Tuning a minibinder against a PIN-like protein from Runella

The target is a DUF5615 family PIN-like protein from Runella, or possibly one domain of it.

Target sequence: MIVCDENLSQRWINLLTGNGYEFFSIREHLAGISDTEVTQIAIDKNALILTEDKDFGDIVFAQNIKKVSVVLLRYNQPDYETVSQFLLATLQEHFKSEEHCFYTIIENDRTSWNQN

The starting design is a 65-residue minibinder: GPKRRFRVLIEDKDPDDPFGPKALKAYGYEIEAVSDTQVVRRAYEVVKEKGFRKDLPLFITLRQL

Modelled complex:
């Protein structure tokens, strides 16, 4: 189960649909609820949270260590295919591993990498 | 297609300060791969092979170079 935060781009929801993933869209069902409420929904559903918002992902994971996993997507538009393949592979591996709560960061922004 | 390079960082973080600058355990490497699936699958294999702890927050950073 995947919980898609309110601001997740529709392209990612379409990717999940096209690949047969079960997901719950906050924007579609519960727009406007607080970050704490989104997090509790994910815990109740035994779901990971998929987000493009670093501040949201960091806060959710820090407040709920060992209870929720987060996948954070950071990318430029020209790299959409690469980020899609990383996301799909990460979801496959995550659902095989029941023993860890992961915070996975998928980055494909070369400008950010040069600031290391 | 051509091989591309990726950087992977895997960390067991302190549950009291998971976003702090230090990890309790860290393993970083670079890999050349023809597919993004191989990069991700290898990262999860490394988690198991290097003995990252089940009871700690686990961070996996995947970055294309």
């Amino acid at each position: 189960m995947i919980v898609c935060d309110e601001n997740l781009s529709q392209r990612w929801i379409n990717l999940l649909t096209g690949n047969g993933y079960e997901f719950f869209s906050i924007r579609e069902h519960l727009a406007g609820i607080s970050d704490t409420e989104v997090t509790q929904i994910a815990i109740d559903k035994n779901a990971l949270i998929l987000t493009e918002d670093k501040d949201f992902g960091d806060i959710v994971f820090a407040q709920n260590i060992k209870k929720v996993s987060v996948v954070l997507l950071r990318y430029n538009q020209p790299d959409y295919e690469t980020v899609s393949q990383f996301l799909l592979a990460t979801l496959q591996e995550h659902f095989k591993s029941e023993e860890h709560c992961f915070y996975t960061i998928i980055e494909n922004d070369r400008t950010s990498w040069n600031q290391n | 297609g051509p091989k591309r390079r990726f950087r992977v960082l895997i960390e067991d973080k302190d549950p009291d300060d998971p976003f702090g600058p230090k990890a309790l355990k860290a393993y970083g490497y670079e890999i050349e791969a023809v597919s993004d699936t191989q990069v991700v699958r290898r990262a999860y294999e490394v988690v198991k092979e290097k003995g990252f702890r089940k009871d700690l927050p686990l961070f996996i950073t995947l970055r294309q170079l």

The site combines the target's strand from F102 to N108, a helical face running from T82 to E93, and a patch around F61. The binder pairs its third strand with the target's strand, lays its helix against the helical face, and reaches the patch with a loop. All structures and binding outcomes here are in silico predictions from a model, with nothing measured. Substitutions always refer to the binder, and each variant is compared with the parent, the best design so far.

What do R41N and Y44K do to the binder's helix?

Prediction: The variant binds more weakly in silico. Both original residues lie against the target's E93, and Y44 also meets the target's F102. Losing the aromatic ring may matter, but the variant has no reliable pose in which to check. The starting design remains the parent.

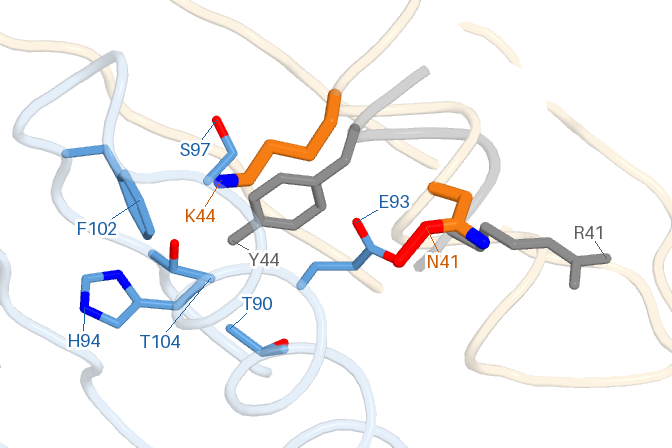
Y44K and R41N near the target's E93, F102 and T104, with old side chains gray, new ones orange and target residues blue. Each close-up shows one of several predicted models, with close polar atoms joined by dashes; only those that persist from model to model count as bonds in the text.

How does the design respond to A23P in a loop and F59M in the third strand?

Prediction: The modelled interface improves, and this variant becomes the parent. M59 keeps phenylalanine's contacts with the target's F61 and Y103 and adds the target's I105, perhaps because a flexible chain fits among them more easily. The binder's K13 and P18 also pick up the target's F61. Position 23 makes no lasting contact, though proline could stiffen its loop, so the credit cannot be assigned.

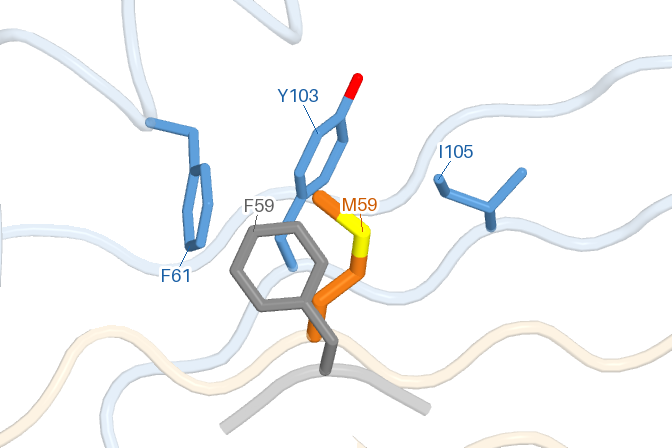
F59M with the target's F61, Y103 and I105.

What about K13F in a loop with V47I in the helix?

Prediction: Binding is essentially unchanged, and the parent stays. F13 rests on the target's F61 just as lysine does, so a ring brings no evident advantage. Position 47 goes from grazing the target's H100 to having no stable contact.

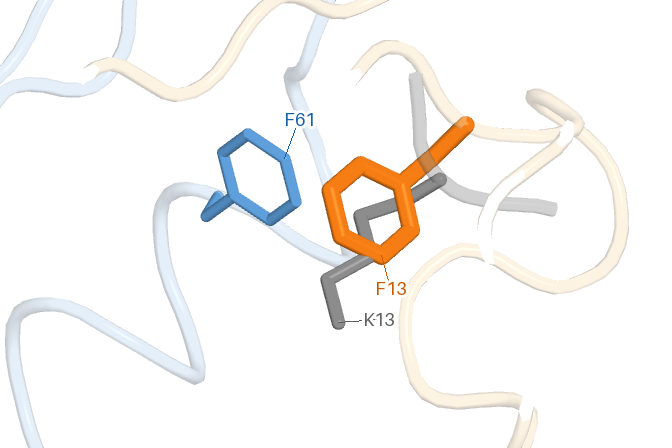
K13F beside the target's F61.

What follows from D36M and R41Q, both in the helix?

Prediction: The variant is predicted to bind more tightly and takes over as parent. Position 36 sits on the target's Q85 and F86 before and after, and methionine plausibly suits that aromatic neighbor better than charged aspartate. Q41 still touches the target's E93, giving up arginine's salt bridge but also its closeness to the target's positively charged K96. Either substitution could contribute.

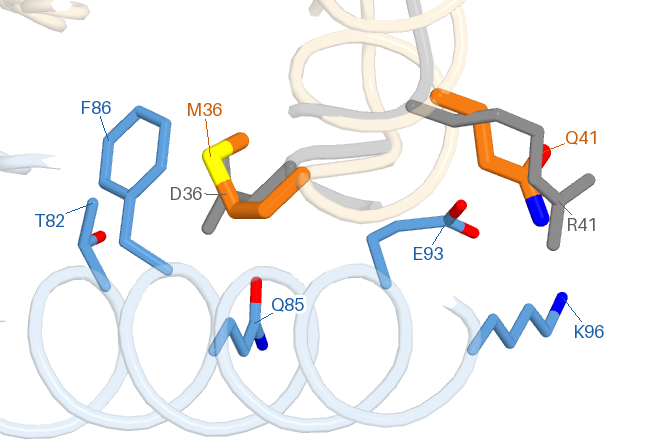
D36M and R41Q with the target's Q85, F86, E93 and K96.

What happens when Q41R and M59F restore two original residues?

Prediction: The variant performs about as well as the parent, which is kept. R41 regains its salt bridge with the target's E93, while either residue at 59 contacts the target's F61 and F102 in this comparison. Unless the effects cancel, neither choice is decisive here.

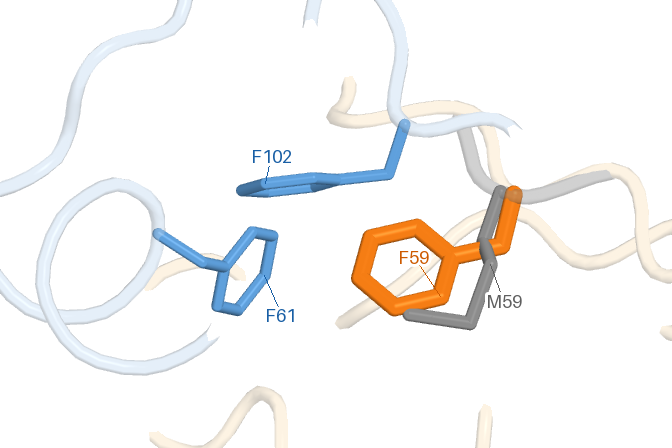
M59F with the target's F61 and F102.

How do F6L in the first strand and L58Y in the third fare?

Prediction: This is a poorer predicted binder, so it is set aside. L6 still touches the target's F86, though with a smaller side chain. Y58 retains leucine's contact with the target's C101 and backbone bond to the target's F102, and adds a hydrogen bond to the target's E99. The contacts alone do not explain the decline.

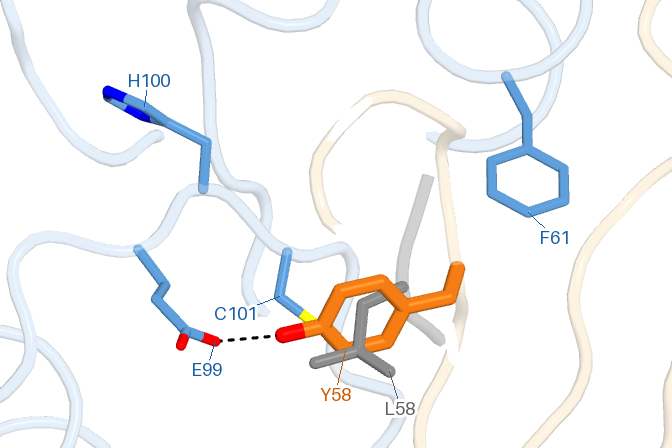
L58Y with the target's E99, H100 and C101.

What is the effect of K54R in a loop and L62D in the third strand?

Prediction: The modelled interface deteriorates sharply, and the parent stands. In the parent, K54 touches the target's E99, while L62 leans on the target's F86 and forms backbone hydrogen bonds with the target's strand. The variant cannot be placed with confidence. Since K54R preserves charge, the likelier cause is aspartate arriving at a hydrophobic contact.

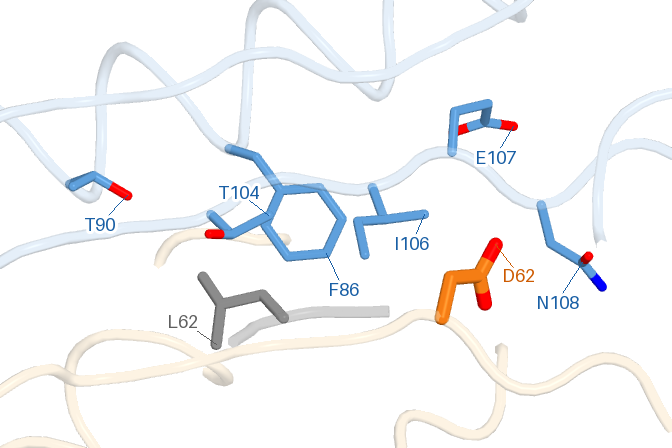
L62D laid onto the parent's pose, near the target's F86, T104 and I106.

Where do M36P and Q41R take the helix?

Prediction: The variant outperforms its parent in silico, and both substitutions are carried forward. P36 keeps methionine's contacts with the target's Q85 and F86 and adds the target's T82. Proline is compact, nonpolar and often comfortable at the start of a helix. Further along, the binder's T37, V40 and Y44 gain contacts with the target's A89, T90 and F102, respectively. R41 only brushes the target's Q92 and E93, which points toward proline as the cause without proving it.

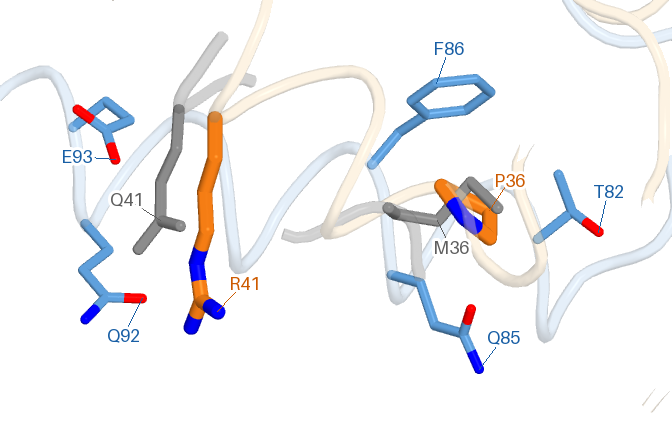
M36P and Q41R with the target's T82, Q85, F86, Q92 and E93.

What do P15E in a loop and P36T in the helix bring?

Prediction: Modelled binding is weaker, and both prolines stay. E15 turns a glancing contact with the target's I65 into a firmer one and forms a salt bridge with the target's K66. T36 hydrogen-bonds to the target's Q85 but loses the target's T82. The new polar interactions may not repay the loss of proline's fit or rigidity.

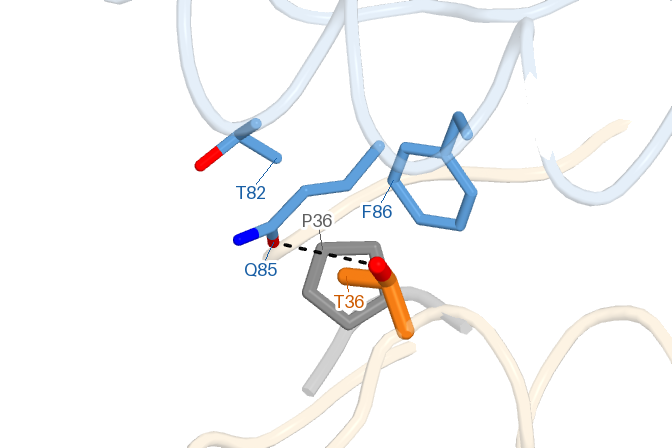
P36T with the target's T82, Q85 and F86.

How does the third strand take L58Y together with L62R?

Prediction: The variant is predicted to bind far more weakly and is dropped. The pose shifts. Y58 still touches the target's F102 but lacks leucine's backbone bond to the target's Y103. R62 leaves the target's F86, and its backbone bonds to the target's I106 in place of I105 and E107. A charge at 62 again looks unwelcome, although Y58 may share the blame.

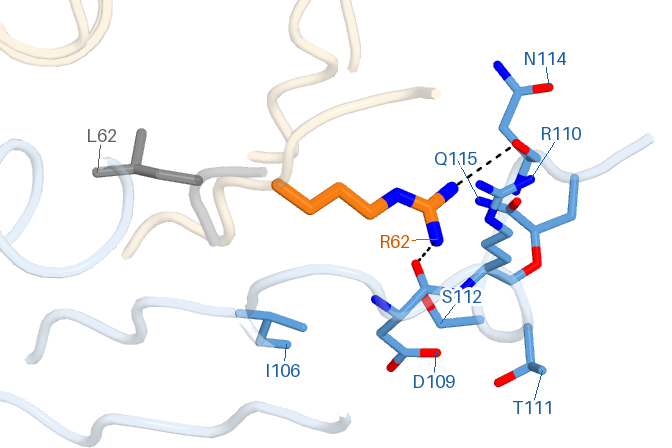
L62R near the target's I106, D109 and R110, with the old binder laid onto the new pose.

What comes of K13A in the loop and Y44D in the helix?

Prediction: It underperforms by a wide margin in silico, leaving the parent in place. The binder adopts a different pose, with position 13 moving from the target's F61 to its F86. Y44 contacts the target's E93 and F102 and hydrogen-bonds to its T104, whereas D44 pairs with the target's R74. In the original pose, aspartate would face a like charge and an aromatic ring, which may explain the move.

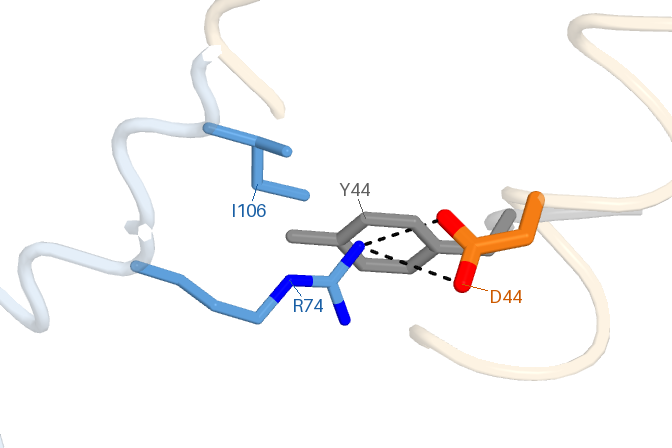
Y44D with the target's R74 and I106, with the old binder laid onto the new pose.

What about R4F in the first strand with L62T in the third?

Prediction: This is a much poorer predicted binder, and it is not kept. F4 cannot make arginine's hydrogen bond to the target's T82 and finds no lasting replacement. T62 still meets the target's F86, but the pose shifts and its backbone partners slip from the target's I105 and E107 to T104 and I106. Both the lost hydrogen bond and the smaller, more polar side chain at 62 could be costly.

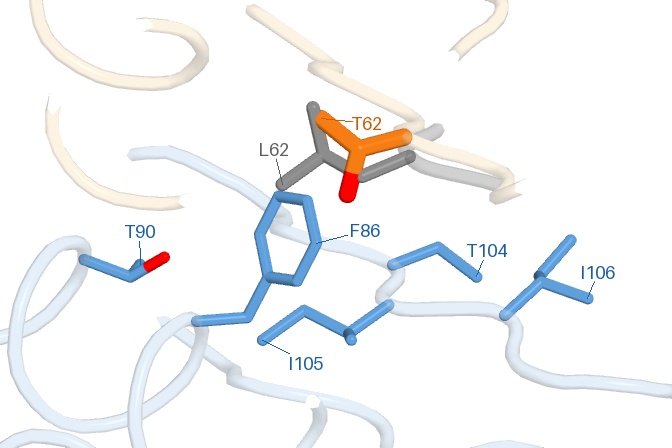
L62T with the target's F86, T104, I105 and I106.

What happens with R41Y in the helix and R63F in the third strand?

Prediction: The modelled interface is about as good as before, so the parent continues. Y41 hydrogen-bonds to the target's Q92 and rests on its E93, both of which arginine only grazes. F63 exchanges the target's E107 for its I106 and D109 as the pose shifts. Neither arginine appears essential.

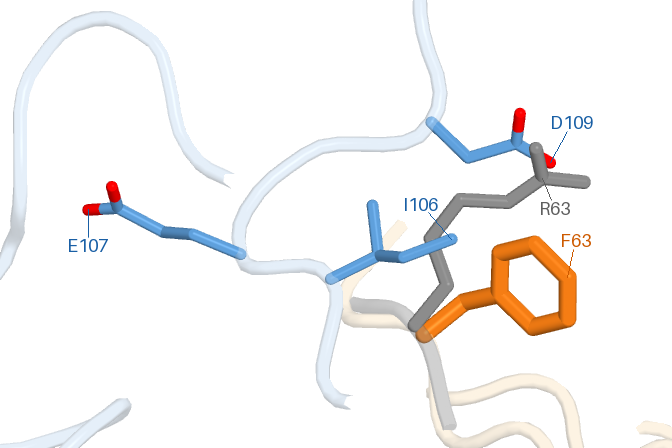
R63F with the target's I106, E107 and D109.

How do Y44L and L62Y, trading leucine and tyrosine between helix and strand, work out?

Prediction: Computed binding holds level, and the parent is retained. L44 keeps the contacts with the target's E93 and F102 but loses the hydrogen bond to its T104, suggesting that nonpolar bulk matters more than the hydroxyl. Y62 preserves the strand pairing and the contact with the target's F86, and also reaches the target's T104.

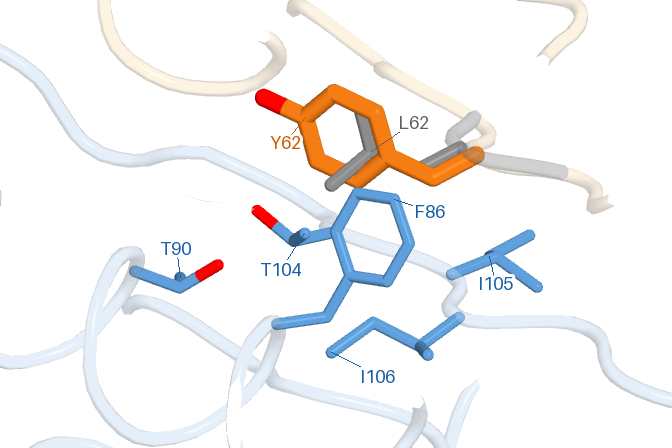
L62Y with the target's F86, T104, I105 and I106.

What is the result of D12N in the first strand and F19N in the loop?

Prediction: The variant is a better predicted binder and becomes the parent. F19 touches the target's D58, F61, A62 and Y103. N19 keeps only the target's D58, but hydrogen-bonds to its backbone. Elsewhere, the binder's Q64 gains a hydrogen bond to the target's T82. A well-placed amide may be worth more than the ring, though D12N, which removes a negative charge without making steady contact, could also help.

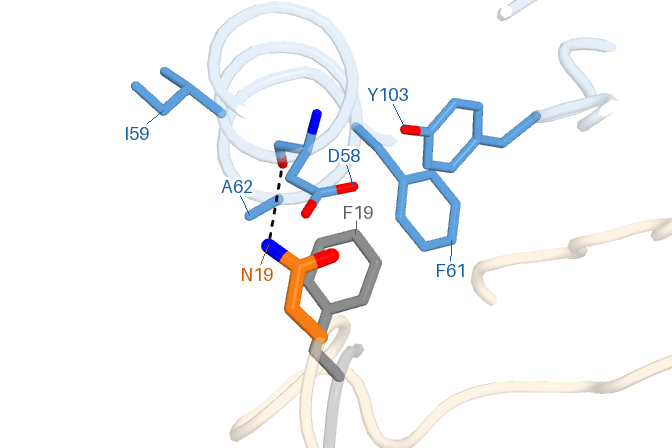
F19N with the target's D58, F61, A62 and Y103.

What do N19Y in the loop and L62I in the third strand do?

Prediction: Modelled binding weakens greatly, and the parent is kept. Y19 touches the target's D58 without asparagine's hydrogen bond. I62 stays on the target's F86, but its backbone pairing slips to the target's T104 and I106, and the binder's L58 loses its hold on the target's F102 and Y103. As with threonine, branching next to the backbone may fit poorly at 62, although N19Y is not ruled out.

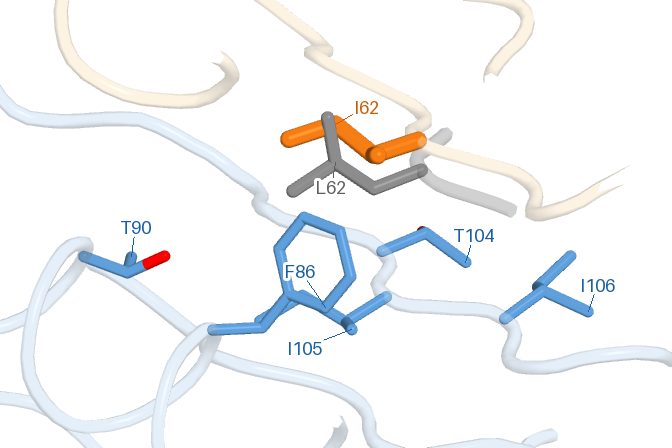
L62I with the target's F86, T104, I105 and I106.

The best design overall carries D12N, F19N, A23P, D36P and F59M. It has a confidently modelled interface and is predicted to bind far more tightly than the starting design.

Final sequence: GPKRRFRVLIENKDPDDPNGPKPLKAYGYEIEAVSPTQVVRRAYEVVKEKGFRKDLPLMITLRQL

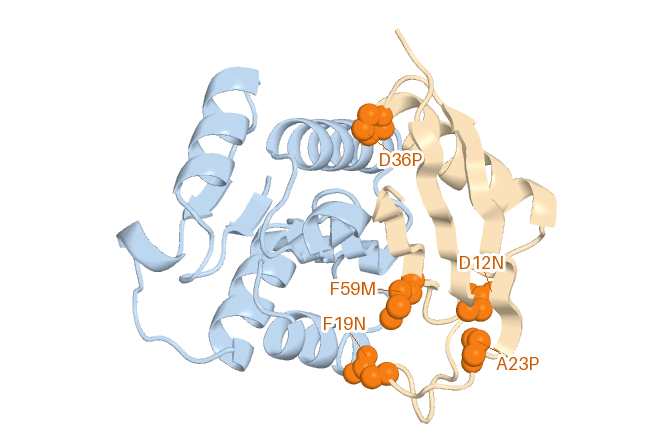
The final complex, with the target pale blue, the binder pale orange and side chains that differ from the start shown as orange spheres.

Because substitutions come in pairs, the lessons for single positions are inferences. The predictions favor a binder whose strand pairs through positions 58, 60 and 62 with the target's Y103, I105 and E107, with nonpolar side chains on both sides. The target's F86 is a hub, covered by the binder's F6, P36, V39, V40 and L62. Leucine suits 62 and tyrosine is tolerated, while every variant with aspartate, arginine, threonine or isoleucine there falls far behind in silico.

Against the target's F102, the predictions favor leucine over tyrosine at binder position 58, and tyrosine or leucine over a charged residue at 44. Methionine or phenylalanine serves at 59, beside the target's F61. The favored polar contacts are the binder's N19 to the backbone of the target's D58, and the binder's R4 and Q64 to the target's T82. Positions 41 and 63 look more permissive, and an added salt bridge or hydrogen bond is no guarantee of tighter predicted binding.